Interviewer: The target is the bacterial recombination protein RecR: MFEGPVQDLIDELGKLPGIGPKSAQRIAFHLLSVEPPDIDRLTAVLAKVRDGVRFCAVCGNVSDNERCRICADPRRDGSQVCVVEEPKDVQAVERTREFRGRYHVLGGALDPLSGWGPTSCGSASC

The starting design is a 94-residue minibinder: DPVDGVERFRFDGFNVVVRWRRERVRGKNVYRAIVDIIDSNGVVVARLYMSVEVKRQSDRILMRRVRQVLEVFRRYRRKGRPVREYQALRRDNR

Backbone model:
Amino acid sequence: MFEGPVQDLIDELGKLPGIGPKSAQRIAFHLLSVEPPDIDRLTAVLAKVRDGVRFCAVCGNVSDNERCRICADPRRDGSQVCVVEEPKDVQAVERTREFRGRYHVLGGALDPLSGWGPTSCGSASC
Amino acid sequence: DPVDGVERFRFDGFNVVVRWRRERVRGKNVYRAIVDIIDSNGVVVARLYMSVEVKRQSDRILMRRVRQVLEVFRRYRRKGRPVREYQALRRDNR
Repeated sequence: MFEGPVQDLIDELGKLPGIGPKSAQRIAFHLLSVEPPDIDRLTAVLAKVRDGVRFCAVCGNVSDNERCRICADPRRDGSQVCVVEEPKDVQAVERTREFRGRYHVLGGALDPLSGWGPTSCGSASC
Repeated sequence: DPVDGVERFRFDGFNVVVRWRRERVRGKNVYRAIVDIIDSNGVVVARLYMSVEVKRQSDRILMRRVRQVLEVFRRYRRKGRPVREYQALRRDNR
């Protein structure tokens, strides 16, 4: 077992999906070896995400601004909407570079119908 | 075209026709559905193209997913920004 901050880092990394104990430890020790400017940049980005990320008021996608980049893009075809479950699905469709329309993300902070999955209703989304 | 099922119902003053086919894709159960949203004059005002992945075949799950997208249609219409074509990629979460 490690002590103090190193163990705290391993524990936090191990909470991430897809990160097991061995991977968490490997990542933690890698981070101890990076040059100070690189770790400072990582820390700053994490704080920026925590403090600045919001959800698009139009479609519910992750956004730095009130409207996401896609909703703000006038070149997008406003006659088509791709309805997806999570913001990561927007990126999956965008990677095909085949869809020219806009998105609507179910279950975003702006959509009280977020329980569209098979999960039991415990919220307004039933 | 052959379909595995057709369901008709009313939603927010529209007639809705759901036509679907069941498929196996990479070992998964998938519904492929086309949904027509039809006004009182018989005009198709919007169409949904849906692919719904399910753990086990259930027409009720398909209909629930369809209604969730119909809520998106209603919301956009109420905002004065009607959309004529929707695509939906839905997964069956645990």

Where do they meet?

Designer: Binder strand 5 pairs with a target strand, making backbone hydrogen bonds to target Val81 and Val83 and to Ser79 in the preceding loop. Binder helix 1 rests against target Val83, His104 and Leu113, while binder Arg90 and Arg91 form salt bridges with target Glu85 and Asp89. All structures and outcomes here are computed, not measured, and real binding may differ.

Interviewer: How does the binder mutation Ala88Val fare against the starting design?

Designer: It is predicted to fare better. Ala88, in strand 5, only grazes target Val83, whereas valine packs against it, and binder Tyr76 gains contact with target Val81. Valine suits strands and probably fills this hydrophobic spot more fully. This mutant becomes the template, the best design so far, on which mutations are made.

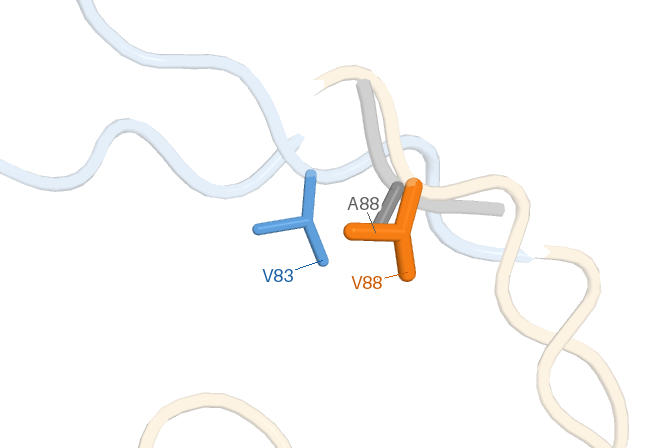
Ala88Val beside target Val83, with the old side chain gray, the new one orange and the target's residues blue. These views use one predicted model apiece and draw its polar contacts as dashes; the text goes by what most predictions agree on, which may be fewer bonds.

Interviewer: Should I expect Gln68Met to leave binding intact, or change it?

Designer: Expect a change for the worse. In helix 1, Gln68 brushes target Leu113, and methionine merely brushes target Leu106 instead. It gains little packing, and binder Arg91 loses its salt bridge to target Asp89, which may contribute. Gln68 stays.

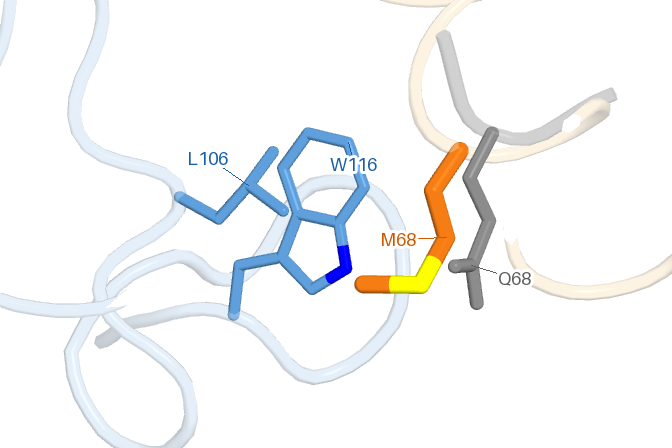
Gln68Met with target Leu106 and Trp116.

Interviewer: Does Gln68Lys hurt binding?

Designer: Yes, it hurts predicted binding. Lysine gives up the light touch on target Leu113 and finds no stable partner. Binder Arg90 also loses its contacts with target Glu85 and Leu106, so both replacements at 68 may act by unsettling the interface elsewhere.

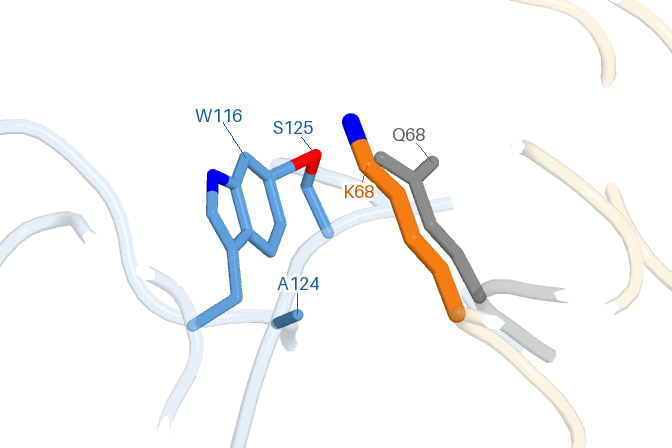
Gln68Lys with target Trp116, Ala124 and Ser125.

Interviewer: Say the binder carries Val88Ile. Gain, loss, or no real change?

Designer: A predicted loss. Isoleucine sits against target Val83 as valine does, but binder Arg90 comes away from target Leu106. With alanine also worse, I infer that valine is about the size this spot accommodates, and the template keeps it.

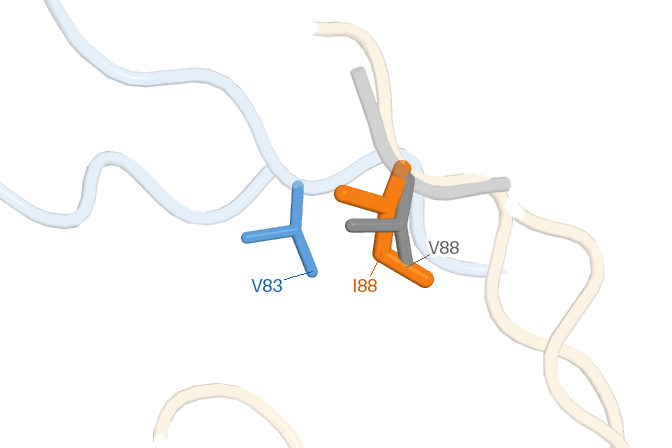
Val88Ile beside target Val83.

Interviewer: What happens to affinity with Glu85Asp in the binder?

Designer: Computed affinity falls, so glutamate stays. Both residues bond through the strand 5 backbone to target Ser79 and Val81 and lie against target Gln80, so the local contacts don't explain it. Elsewhere, packing is lost between binder Tyr76 and target Val81, and between binder Arg90 and target Leu106.

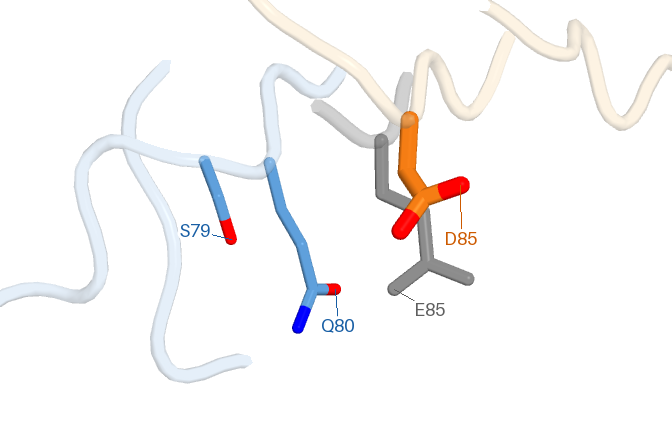
Glu85Asp with target Ser79 and Gln80.

Interviewer: How does Gln87Phe compare with the template?

Designer: It fares better in the prediction. The strand 5 backbone bonds to target Val81 and Val83 persist, while the side chain trades target Cys82 for Gln80 and Phe99. An aromatic ring plausibly suits that phenylalanine better than a polar amide does. Binder Glu85 also gains a hydrogen bond to target Gln80. Phe87 joins Val88 in the template.

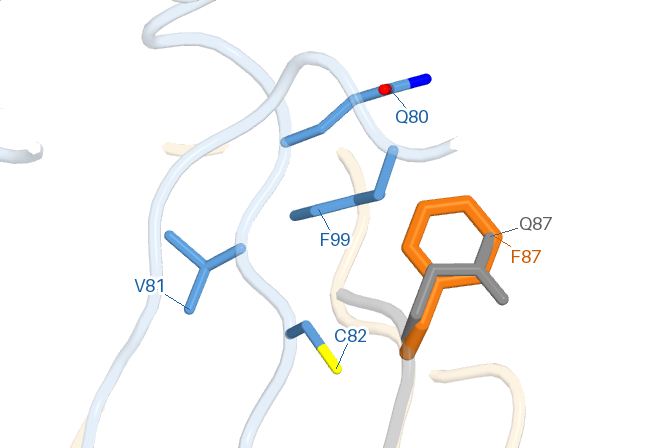
Gln87Phe among target Gln80, Val81, Cys82 and Phe99.

Interviewer: Would Leu89Met change binding or leave it intact?

Designer: It leaves modelled binding intact. Leu89, in strand 5, makes a backbone hydrogen bond to target Val83, while methionine only skims that residue. The looser contact carries no evident cost or benefit, and leucine stays.

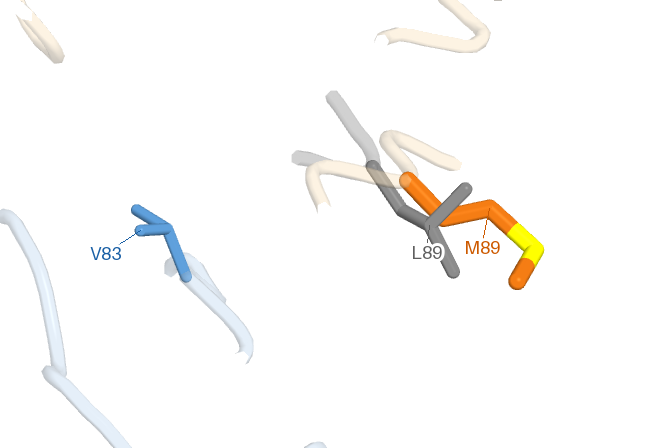
Leu89Met beside target Val83.

Interviewer: Is the binder mutation Glu85Tyr harmful?

Designer: Yes, predicted binding is far worse. Glutamate has backbone bonds to target Ser79 and Val81, plus the hydrogen bond to target Gln80. Tyrosine loses these and leans on target Val81. The pose shifts, with binder Arg84 now pairing with target Val81, and binder Tyr86 with target Val81 and Val83. That suggests the strand slips into a less favorable register. Binder Val69, Val83 and Tyr86 also lose packing. The template keeps Glu85.

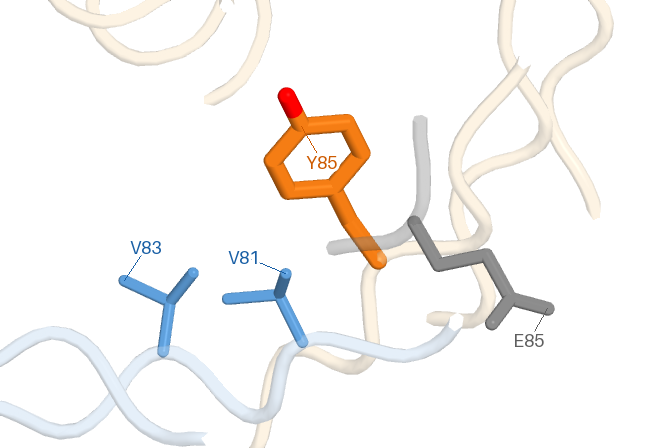
Glu85Tyr with target Val81 and Val83, the old binder laid onto the new pose.

Interviewer: Take Arg75Glu. Gain, loss, or neither?

Designer: No real change is predicted. In this template, Arg75 in helix 1 barely reaches target His104 and Leu110, and glutamate makes no lasting contact. Charge seems to matter little here, and arginine remains.

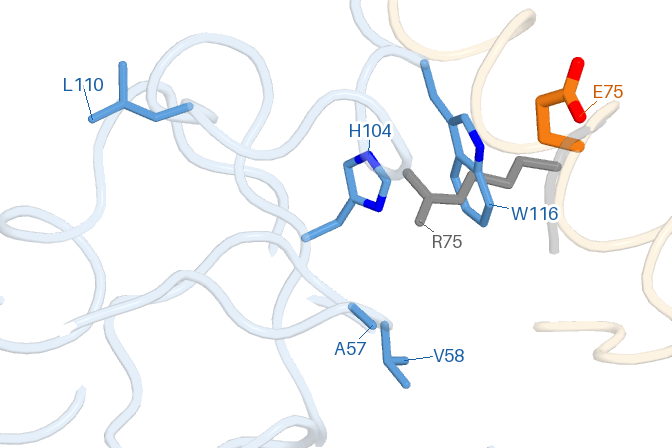
Arg75Glu with target Ala57, Val58, His104, Leu110 and Trp116.

Interviewer: What does Leu89Phe do to affinity?

Designer: Predicted affinity holds steady. Phenylalanine retains leucine's backbone bond to target Val83 and adds packing against target Cys82. The extra contact brings no clear advantage, so the template is unchanged.

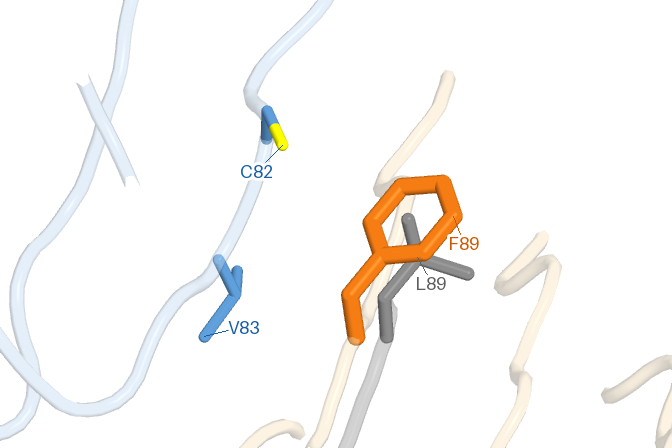
Leu89Phe beside target Cys82 and Val83.

Interviewer: How does the Arg84Pro mutant fare?

Designer: Far worse, by prediction. Arg84, in the loop before strand 5, makes a backbone hydrogen bond to target Ser79. With proline, the binder cannot be placed reliably on the target. Proline lacks an amide hydrogen and restricts the backbone, which could disrupt the start of the strand pairing. Arg84 stays.

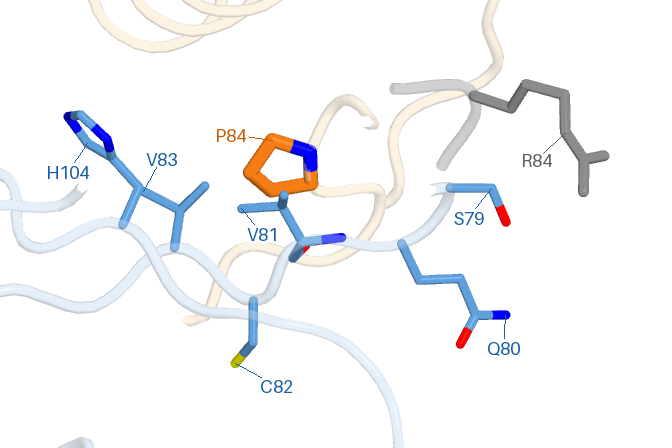
Arg84Pro laid onto the earlier design's pose, with target Ser79 through Val83 and His104.

Interviewer: Should I expect Leu89Ile to alter binding?

Designer: Expect it to stay intact. Leucine's backbone bond to target Val83 gives way to glancing contacts with target Val83 and Glu85. Position 89 appears tolerant of different hydrophobic shapes, and the template retains leucine.

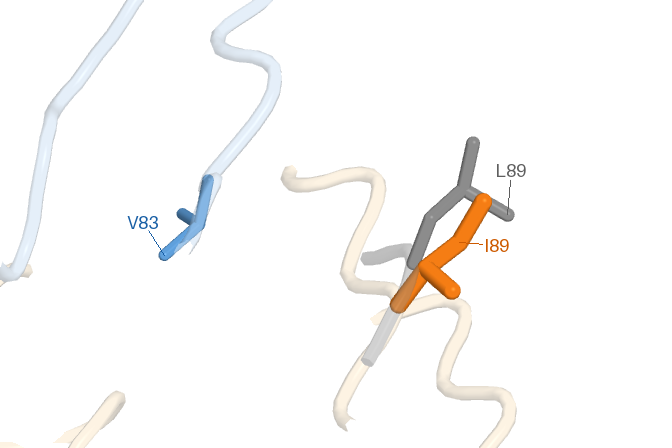
Leu89Ile beside target Val83.

Interviewer: Does Arg81Tyr hurt binding?

Designer: No, it is predicted to help. Both residues pack against target Val58 from a binder loop, but a ring may cover that hydrophobic side chain better. Tyrosine also removes a positive charge that sits near target Arg67 in some earlier designs. The pose shifts, binder Arg94 gains a salt bridge to target Glu85, and binder Val83 leaves target Gln80, so the cause may not be purely local. Tyr81 enters the template.

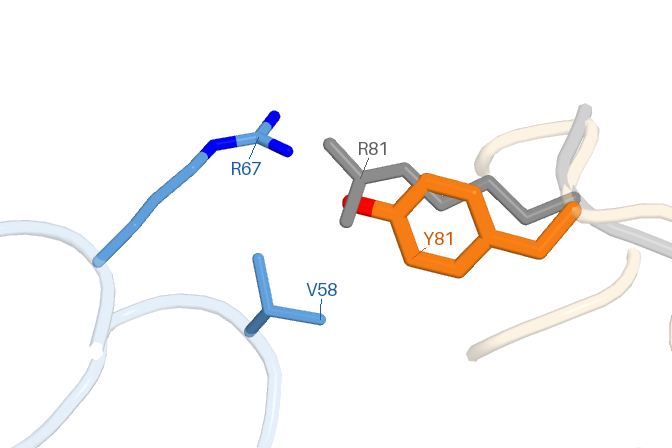
Arg81Tyr with target Val58 and Arg67.

Interviewer: Suppose we introduce Tyr76Met. Gain, loss, or no real change?

Designer: A loss in computed binding. From helix 1, Tyr76 packs against target Val81 and His104, and hydrogen-bonds to that histidine and the backbone of target Val58. Methionine keeps only the histidine packing, probably because it has neither ring nor hydroxyl. The binder also shifts and loses its Arg94 salt bridge. Tyrosine stays.

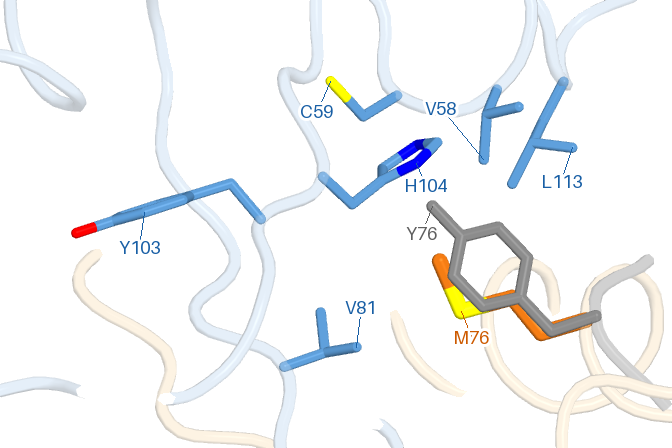
Tyr76Met among target Val58, Cys59, Val81, Tyr103, His104 and Leu113.

Interviewer: What happens to affinity with Arg90Leu?

Designer: Predicted affinity rises. In this template, Arg90 in strand 5 hardly touches target Glu85, whereas leucine nestles against target Val84, Glu85 and Leu106. A compact hydrophobic side chain seems to suit this patch despite the nearby acid. The pose shifts, and binder Arg91 forms a salt bridge with target Asp89. Leu90 is carried forward.

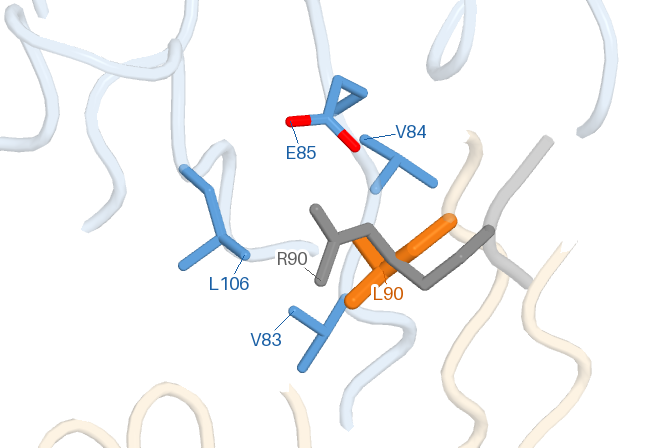
Arg90Leu among target Val83, Val84, Glu85 and Leu106.

Interviewer: How does Arg75His fare against that template?

Designer: About equally, in the prediction. Arginine now rests on target Leu113, while histidine instead hydrogen-bonds to the backbone of target Val58. Binder Tyr76 swaps its packing from target Val81 to Val58. These exchanges may cancel out, and Arg75 stays.

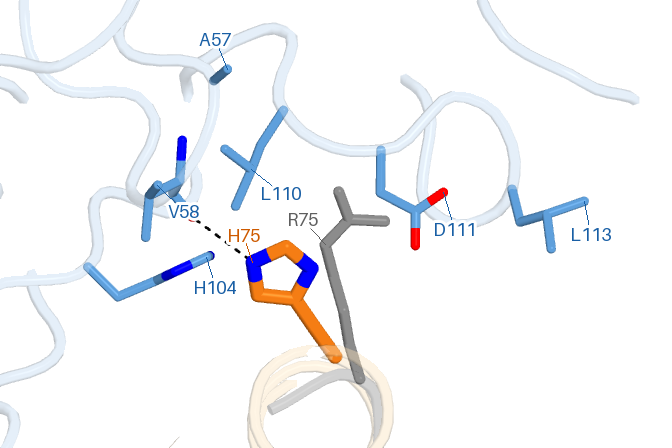
Arg75His with target Ala57, Val58, His104, Leu110, Asp111 and Leu113.

Interviewer: Would Lys79Leu leave binding intact?

Designer: Yes, modelled binding is intact. Neither side chain at this helix 1 position holds a contact with the target, which probably explains it. Binder Arg75 gains a hydrogen bond to the backbone of target Ala57 without clear benefit. Lysine remains.

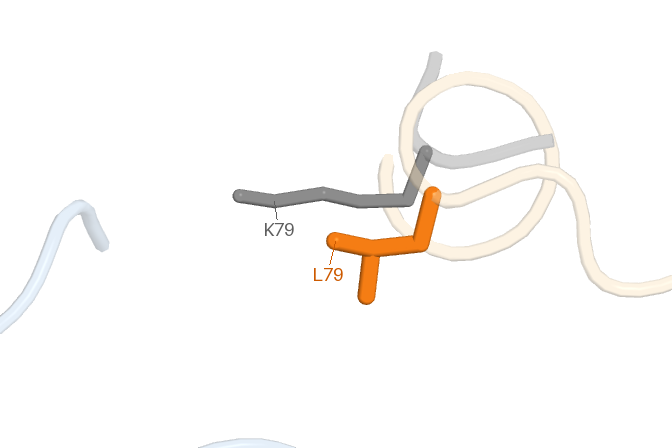
Lys79Leu, with no target residue close enough to be drawn.

Interviewer: Does Phe87Tyr hurt binding?

Designer: No, predicted binding is essentially unchanged. Both residues pack against target Gln80 and Phe99 and keep the backbone bonds to target Val81 and Val83. The ring appears to be what counts, and phenylalanine stays.

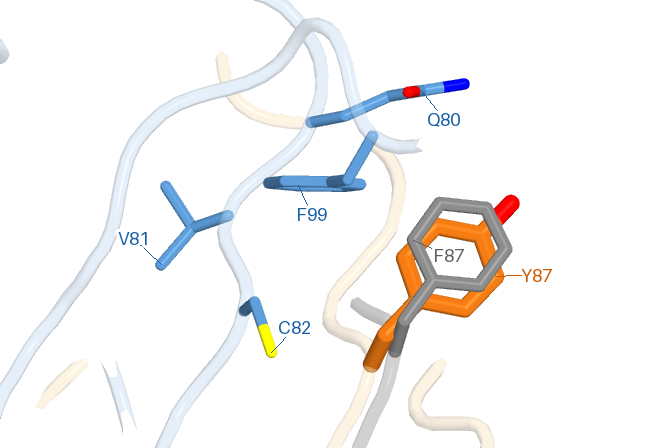
Phe87Tyr among target Gln80, Val81, Cys82 and Phe99.

Interviewer: Which design comes out best overall?

Designer: The one carrying Arg81Tyr, Gln87Phe, Ala88Val and Arg90Leu. It is predicted to fare far better than the start, with a confidently modelled interface. Its sequence is: DPVDGVERFRFDGFNVVVRWRRERVRGKNVYRAIVDIIDSNGVVVARLYMSVEVKRQSDRILMRRVRQVLEVFRRYRRKGYPVREYFVLLRDNR

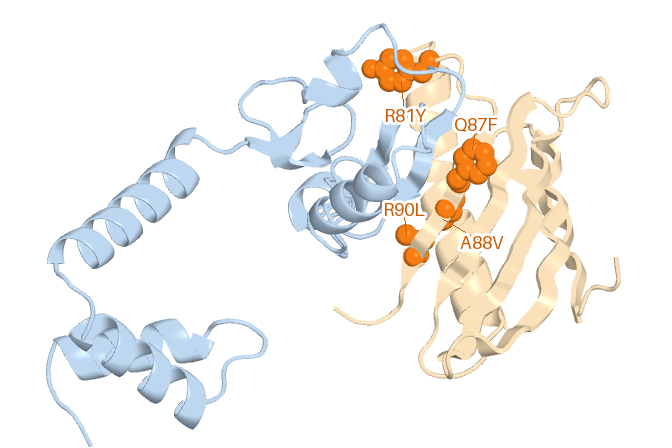
The whole final complex, with the target pale blue, the binder pale orange and the side chains that differ from the start as orange spheres.

Interviewer: So what does this target want from a binder?

Designer: The predictions favor backbone pairing between binder residues 84 to 89 and target Ser79, Val81 and Val83, surrounded by well-fitted hydrophobic side chains. That means an aromatic ring at 87 against target Gln80 and Phe99, valine at 88 against target Val83, and leucine at 90 against target Val84 and Leu106. Off the strand, they favor tyrosine at 81 on target Val58, and tyrosine at 76 for both packing and hydrogen bonding around target His104. Binder Glu85 and Arg91 add polar links to target Gln80 and Asp89.

Binder positions 75, 79 and 89 tolerate the replacements tried. The predictions disfavor methionine or lysine at 68, methionine at 76, aspartate at 85, and alanine or isoleucine at 88. Above all, they argue against proline at 84 and tyrosine at 85, both of which appear to disturb the strand pairing.